Nanobody variants against a Balneolaceae thioesterase domain protein

Our target was a putative thioesterase domain-containing protein from Balneolaceae. The site was a mostly helical surface that mixed charged, polar and hydrophobic side chains.

The target sequence: MTVAEAQDYIYTNIPITKAMGMKIEKLSNNEVQLSLPIDKNINHRGSAFGGSIDSLFLTTGWAFIRFLIDHYTPTPIIVGSRGETSFIKPVLTDFVSQLEMPDEVEIQKFLSTFERFGKARITLKAGIYEDDELYASFEGDYVVVKSPE

The starting binder, a nanobody: EVQLVESGGGLVQPGGSLRLSCAASGRTLRNHFVAWYRQAPGKGRELVAGIDIRDSTWYADSVKGRFTISRDNAKNTLYLQMNSLRPEDTAVYYCAALLHDEDADESNEDGYSLYWGQGTLVTVSS

Folding the sequences together gives this model.
């Protein structure tokens, strides 16, 4: 799955992401980054809208899970069951969500569980940084299941 | 009871080659994540190479192009071919497999544990 293919996939399956201008910057086994333009996601005080930050974070984890299980099923159901965002500093420019990559054993436990049981859970973390300073952070719990046949 | 037994370690000169083997008994390696880890003196264990449940391979950047992981399901054996060895490859090499604990309660969240062999020493020195 190329970045261009994944970009089309999120616009098709999460249509609001297109209106927000959400872009997949990096999507690989080593790095995941999604971005939003500030001009489409501004609040009344001139900083990034908190709902856009939440949407970016949630979609970052969703995109990673879809990437991981693409080899296993074409029709996953991916549900965020809990999300927690900390808003640390106001975001004033175009912004990028950086996934904290899980270690390989954690990924393999997730994939092995999904393959064996058709359902798996994973907790993912992400952050928004500017000049190596943390502006917002995220922790989300996700459940993935195979679609009913 | 699962057992993983590594062999093939030894002393080799820089630029040399070694092939490590890991014989598994008690449980099959087929359709499981299997990997080689290494531990240099004074450092933690690091993942060197792995094969996922769909036979896709992964390599650490430090060994990519020099090491090859493979699995022979008929012999229930994992291999690591190490070419162009360097002194910094000196470590105890461990075979690992991610297996579902068959005695685990179904309430155990994922039920998978990483099982280890006892290690084989590789020394790269002139």
């Amino acid at each position: 799955m190329t970045v261009a293919e994944a970009q089309d996939y999120i616009y098709t399956n999460i249509p609001i992401t297109k209106a927000m201008g959400m872009k997949i910057e990096k999507l690989s086994n080593n790095e995941v980054q999604l971005s939003l333009p500030i001009d489409k996601n501004i609040n009344h005080r001139g900083s990034a809208f908190g709902g856009s930050i939440d949407s970016l974070f949630l979609t970052t984890g969703w995109a990673f899970i879809r990437f991981l299980i693409d080899h296993y099923t074409p029709t996953p159901i991916i549900v965020g069951s809990r999300g927690e965002t900390s808003f640390i500093k106001p975001v004033l420019t175009d912004f990028v969500s950086q996934l904290e990559m899980p270690d390989e054993v954690e990924i393999q436990k997730f994939l092995s569980t999904f393959e064996r049981f058709g359902k798996a859970r994973i907790t993912l973390k992400a952050g928004i940084y500017e000049d190596d300073e943390l502006y917002a952070s995220f922790e989300g719990d996700y459940v993935v299941v195979k679609s009913p046949e | 009871e699962v057992q993983l037994v590594e062999s093939g370690g030894g002393l080799v000169q820089p630029g040399g080659s070694l092939r490590l083997s890991c014989a598994a008994s008690g449980r099959t390696l087929r359709n499981h994540f299997v990997a080689w880890y290494r531990q240099a003196p004074g450092k933690g264990r690091e993942l060197v190479a792995g094969i996922d449940i769909r036979d896709s391979t992964w390599y650490a950047d430090s060994v990519k192009g020099r090491f090859t992981i493979s699995r022979d399901n008929a012999k229930n054996t994992l291999y690591l071919q190490m070419n162009s060895l360097r002194p910094e490859d000196t470590a105890v090499y461990y075979c690992a497999a991610l297996l579902h604990d068959e005695d685990a309660d179904e309430s155990n969240e994922d039920g998978y544990s990483l099982y280890w062999g006892q290690g084989t020493l590789v020394t790269v020195s002139s």

Every structure here was modelled, and every binding outcome was predicted from those models rather than measured. Numbering runs sequentially along each chain, with no antibody scheme. Substitutions were always in the binder, each made on the best version so far, the working design.

We began with L to R at position 98, in CDR3, where leucine rested against target Q108 and K109. This design was inferior by the score and was set aside. It could not be placed reliably on the target, perhaps because arginine brought positive charge beside that lysine.

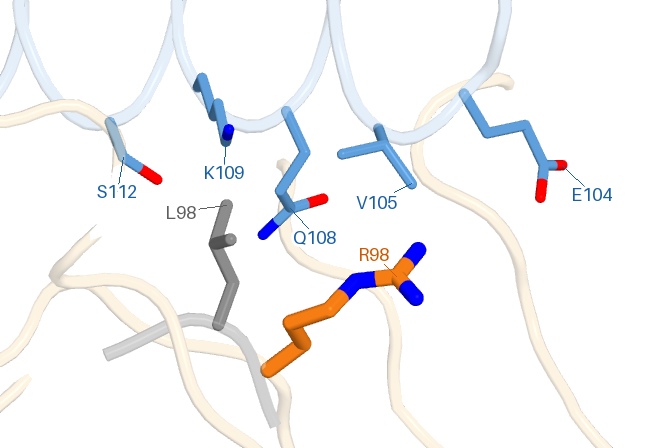
L to R at position 98 near target Q108 and K109, with the old side chain gray, the new one orange and target residues blue. Each close-up shows one of several predicted models, with close polar atoms joined by dashes; the text follows the consensus of the predictions, so the two can differ.

Next came Y to D at position 112 and L to Y at position 114. The tyrosine lay against target S112 and hydrogen-bonded to its backbone, while the leucine grazed target V105. By the score, the pair was inferior. No dependable pose emerged; losing the ring at 112 may have hurt, but neither substitution was tested alone.

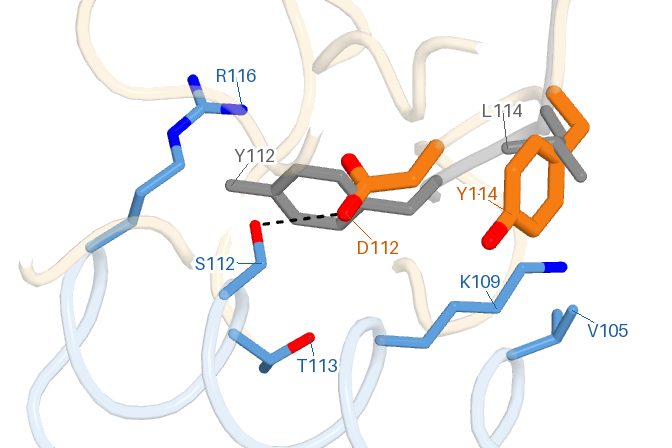
Y to D at position 112 and L to Y at position 114, near target V105 and S112.

Still on the starting design, S to K at position 113 replaced a serine with no lasting target contact. The result was superior by the score and became the working design. Lysine only brushed target K109, but the pose shifted. Binder E109 gained a backbone hydrogen bond to target T113 and contact with target F117, and binder Y112 reached target R116. The benefit was probably indirect.

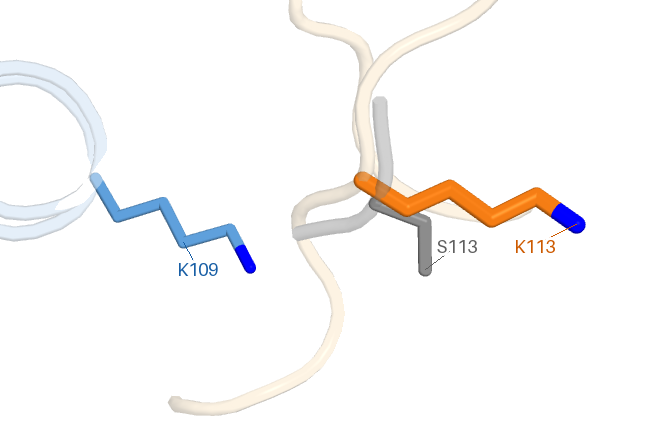
S to K at position 113, beside target K109.

Then S to L at position 107 changed a residue that skimmed target F117. The design was level by the score and was not kept. Leucine made the same faint contact, apparently adding little, and binder E109 lost its bond to target T113.

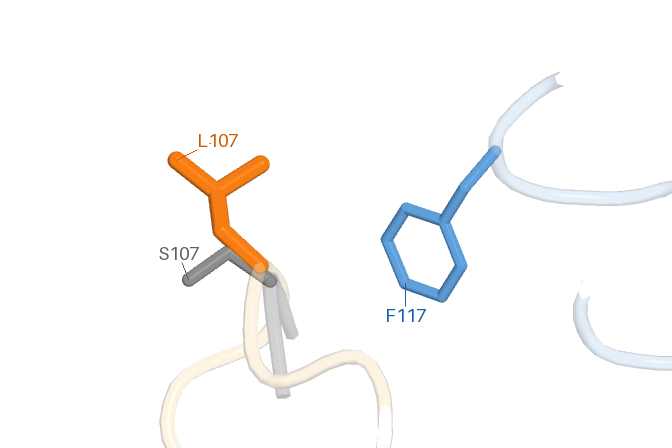
S to L at position 107, beside target F117.

Another design combined I to V at position 53, in CDR2, with L to Y at position 98. The isoleucine sat against target Y72, L111 and E115, and the leucine against target Q108 and K109. This proved far inferior by the score, with no trustworthy placement. Valine may have left a gap, or tyrosine may have crowded the helix.

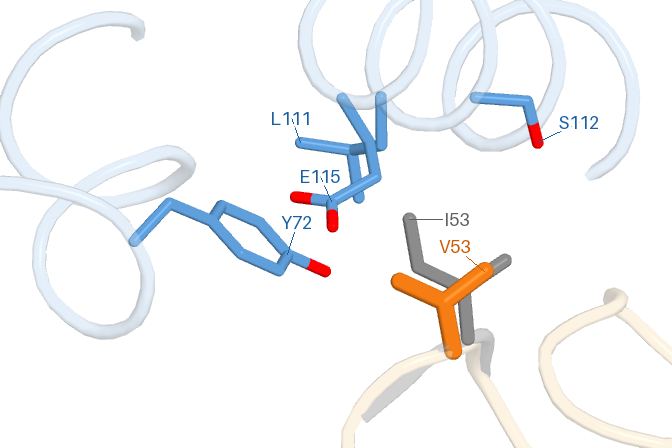
I to V at position 53, overlaid on the earlier pose near target Y72, L111 and E115.

F to Q at position 33, in CDR1, came with L to Q at position 98. The phenylalanine covered target E104 and Q108, next to the leucine's contact with target Q108 and K109. By the score this was far inferior, and its pose was uncertain. Flexible polar side chains probably made poor replacements for two hydrophobic ones.

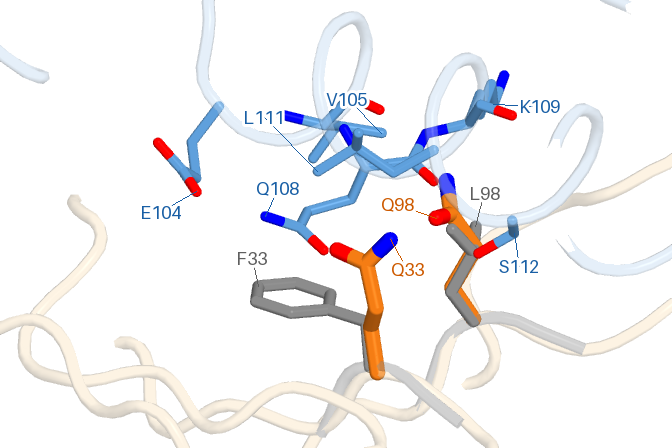
F to Q at position 33 and L to Q at position 98, overlaid on the earlier pose near target E104, Q108 and K109.

Next were F to Y at position 33 and N to D at position 108. The old ring met target E104 and Q108, and the asparagine lightly touched target F117. Superior by the score, this became the working design. Tyrosine kept only target Q108, and aspartate stayed at the edge of target F117, so the contacts did not explain the gain.

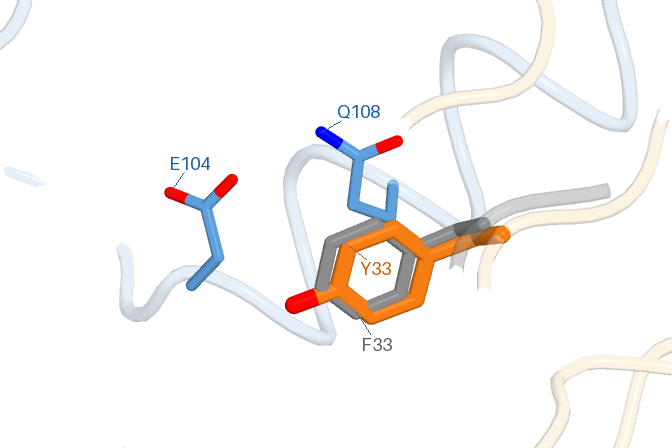
F to Y at position 33, near target E104 and Q108.

H to L at position 100 was paired with Y to L at position 112. The histidine leaned on target R116 and F117, and the tyrosine on target S112, T113 and R116. The pair was inferior by the score and was dropped. Binder L100 scarcely reached its partners, and binder L112 lost target R116. Flat rings likely suited that arginine better than branched side chains.

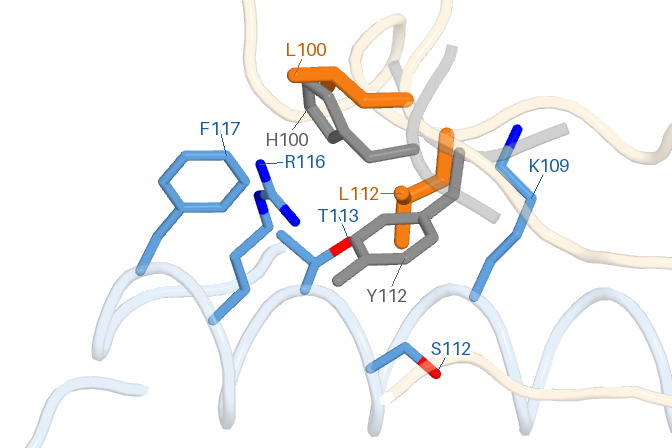
H to L at position 100 and Y to L at position 112, near target S112, T113, R116 and F117.

We then had S to Y at position 107 and L to M at position 114, where the old residues grazed target F117 and V105, respectively. The outcome was far inferior by the score. Methionine settled against V105 and CDR2 gained hydrogen bonds to target Y72, but the new tyrosine found no stable partner. Binder E109 lost target F117 and binder Y112 lost target R116, losses that may have outweighed the gains.

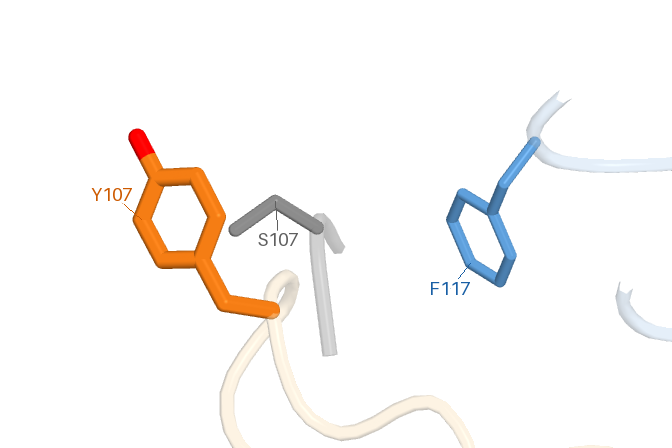
S to Y at position 107, with target F117.

D to E at position 52 and D to E at position 108 lengthened two acids. The first had brushed target Y72 and Q108, the second target F117. By the score, the design was inferior. Binder E52 approached target E104, suggesting repulsion, while binder E108 held no contact and binder E109 came away from target F117.

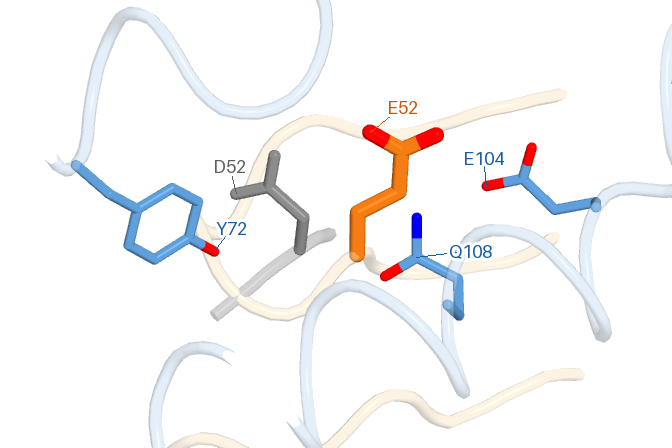
D to E at position 52, near target Y72, E104 and Q108.

On the same working design, H to K at position 100 and Y to N at position 112 replaced the rings spanning target S112, T113, R116 and F117. This was far inferior by the score and gave no reliable pose. Lost ring contacts were a plausible cause, possibly compounded by lysine facing target R116.

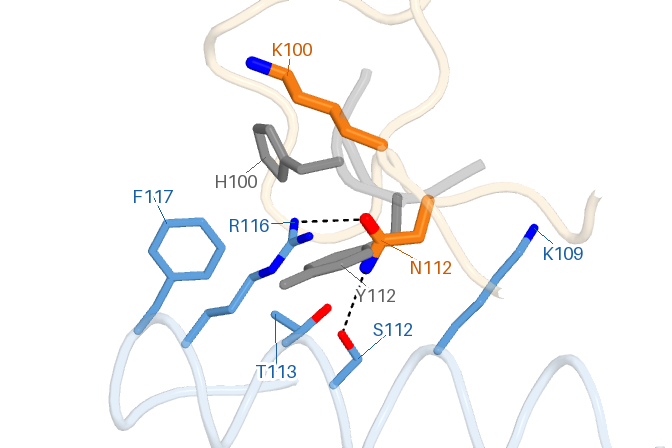
H to K at position 100 and Y to N at position 112, near target S112, T113, R116 and F117.

Then came Y to F at position 33 with S to I at position 56. The tyrosine rested on target Q108, and the serine had no regular partner. The design was superior by the score, and both substitutions were carried forward. Phenylalanine regained target E104, and isoleucine just reached target N29. Binder D52 hydrogen-bonded to target Q108, despite nearing the negative target E104, while binder I53 left target Y72 and E115. Since the opposite change at 33 had also accompanied a gain, the resettled CDR2 may have mattered more than the choice of ring.

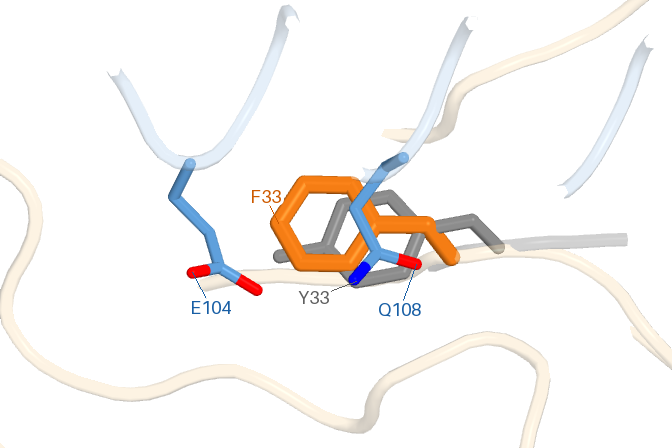
Y to F at position 33, near target E104 and Q108.

I to L at position 53 accompanied Y to W at position 112. The isoleucine contacted target L111 and S112, its backbone bonding to target Q108; the tyrosine covered target S112, T113 and R116. By the score, this was far inferior. Yet tryptophan added target K109 and a hydrogen bond to target T113, and leucine met target Y72, S112 and E115. Binder positions 52 and 53 both lost their bonds to target Q108, which may have cost more.

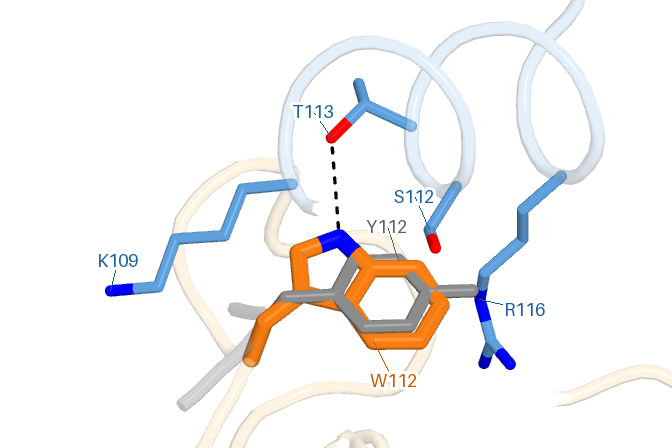
Y to W at position 112, near target K109, S112, T113 and R116.

F to L at position 33 was combined with E to D at position 106. The ring lay over target E104 and Q108, and the glutamate's backbone bonded to target R116. The combination was far inferior by the score. Aspartate formed a salt bridge with that arginine, but binder L33 and framework L47 both lacked contact with target E104. Leucine was perhaps too small to replace the ring.

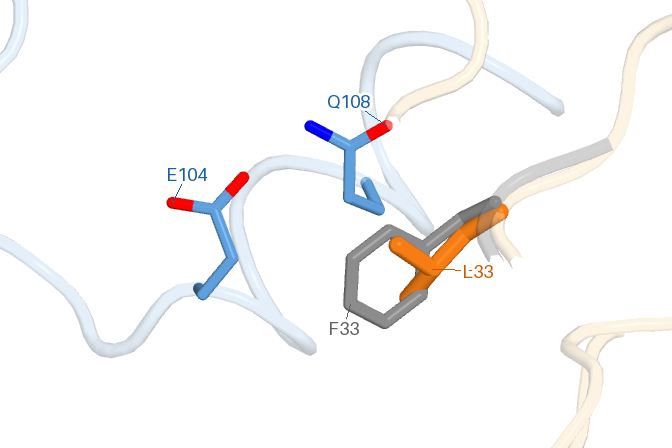
F to L at position 33, near target E104 and Q108.

F to R at position 33 and L to I at position 114 altered the ring over target E104 and Q108 and a leucine now seated on target V105. This design was far inferior by the score and could not be positioned with confidence. Despite the nearby acid, arginine may have fitted poorly, though isoleucine's branching could also have contributed.

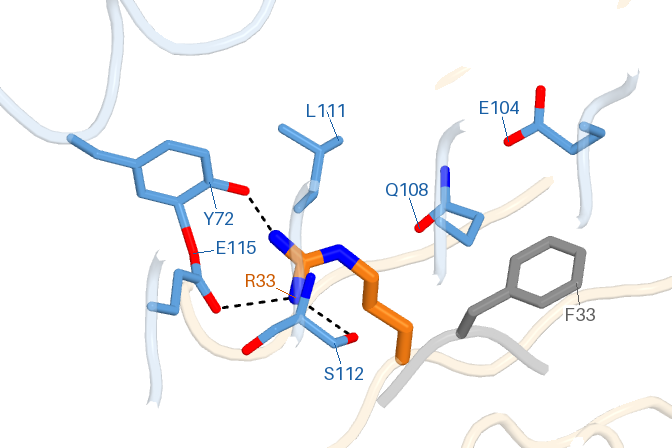
F to R at position 33, near target E104, Q108 and L111.

The best design overall thus carried S to I at position 56, N to D at position 108 and S to K at position 113, with phenylalanine back at 33. It was far superior to the start by the score, and its predicted interface was moderately confident.

Its sequence: EVQLVESGGGLVQPGGSLRLSCAASGRTLRNHFVAWYRQAPGKGRELVAGIDIRDITWYADSVKGRFTISRDNAKNTLYLQMNSLRPEDTAVYYCAALLHDEDADESDEDGYKLYWGQGTLVTVSS

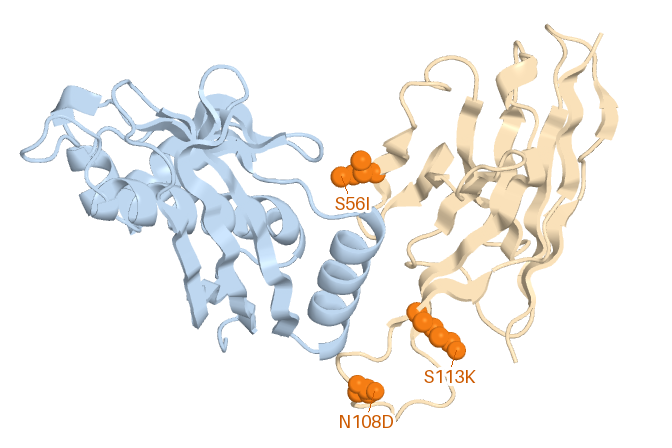
The final complex, with the target pale blue, the binder pale orange and side chains that differ from the start as orange spheres.

So what did this target want? The predictions favored an aromatic ring at binder position 33 and leucine at 98, over target E104, Q108 and K109. They favored binder H100 and Y112 around target R116, and binder D52 and I53 hydrogen-bonding to target Q108. In the final model, binder L47 and L114 covered target E104 and V105, and binder E109 formed salt bridges with target K119 and R121. Lysine at 113 was the only substitution to help on its own.

The predictions argued against charged, polar or bulky residues at 98, giving up the rings at 33, 100 or 112, tryptophan at 112, reshaping the side chains at 53 or 114, and a longer acid beside target E104. Most of those warnings came from paired substitutions, so the blame on any one position remained an inference.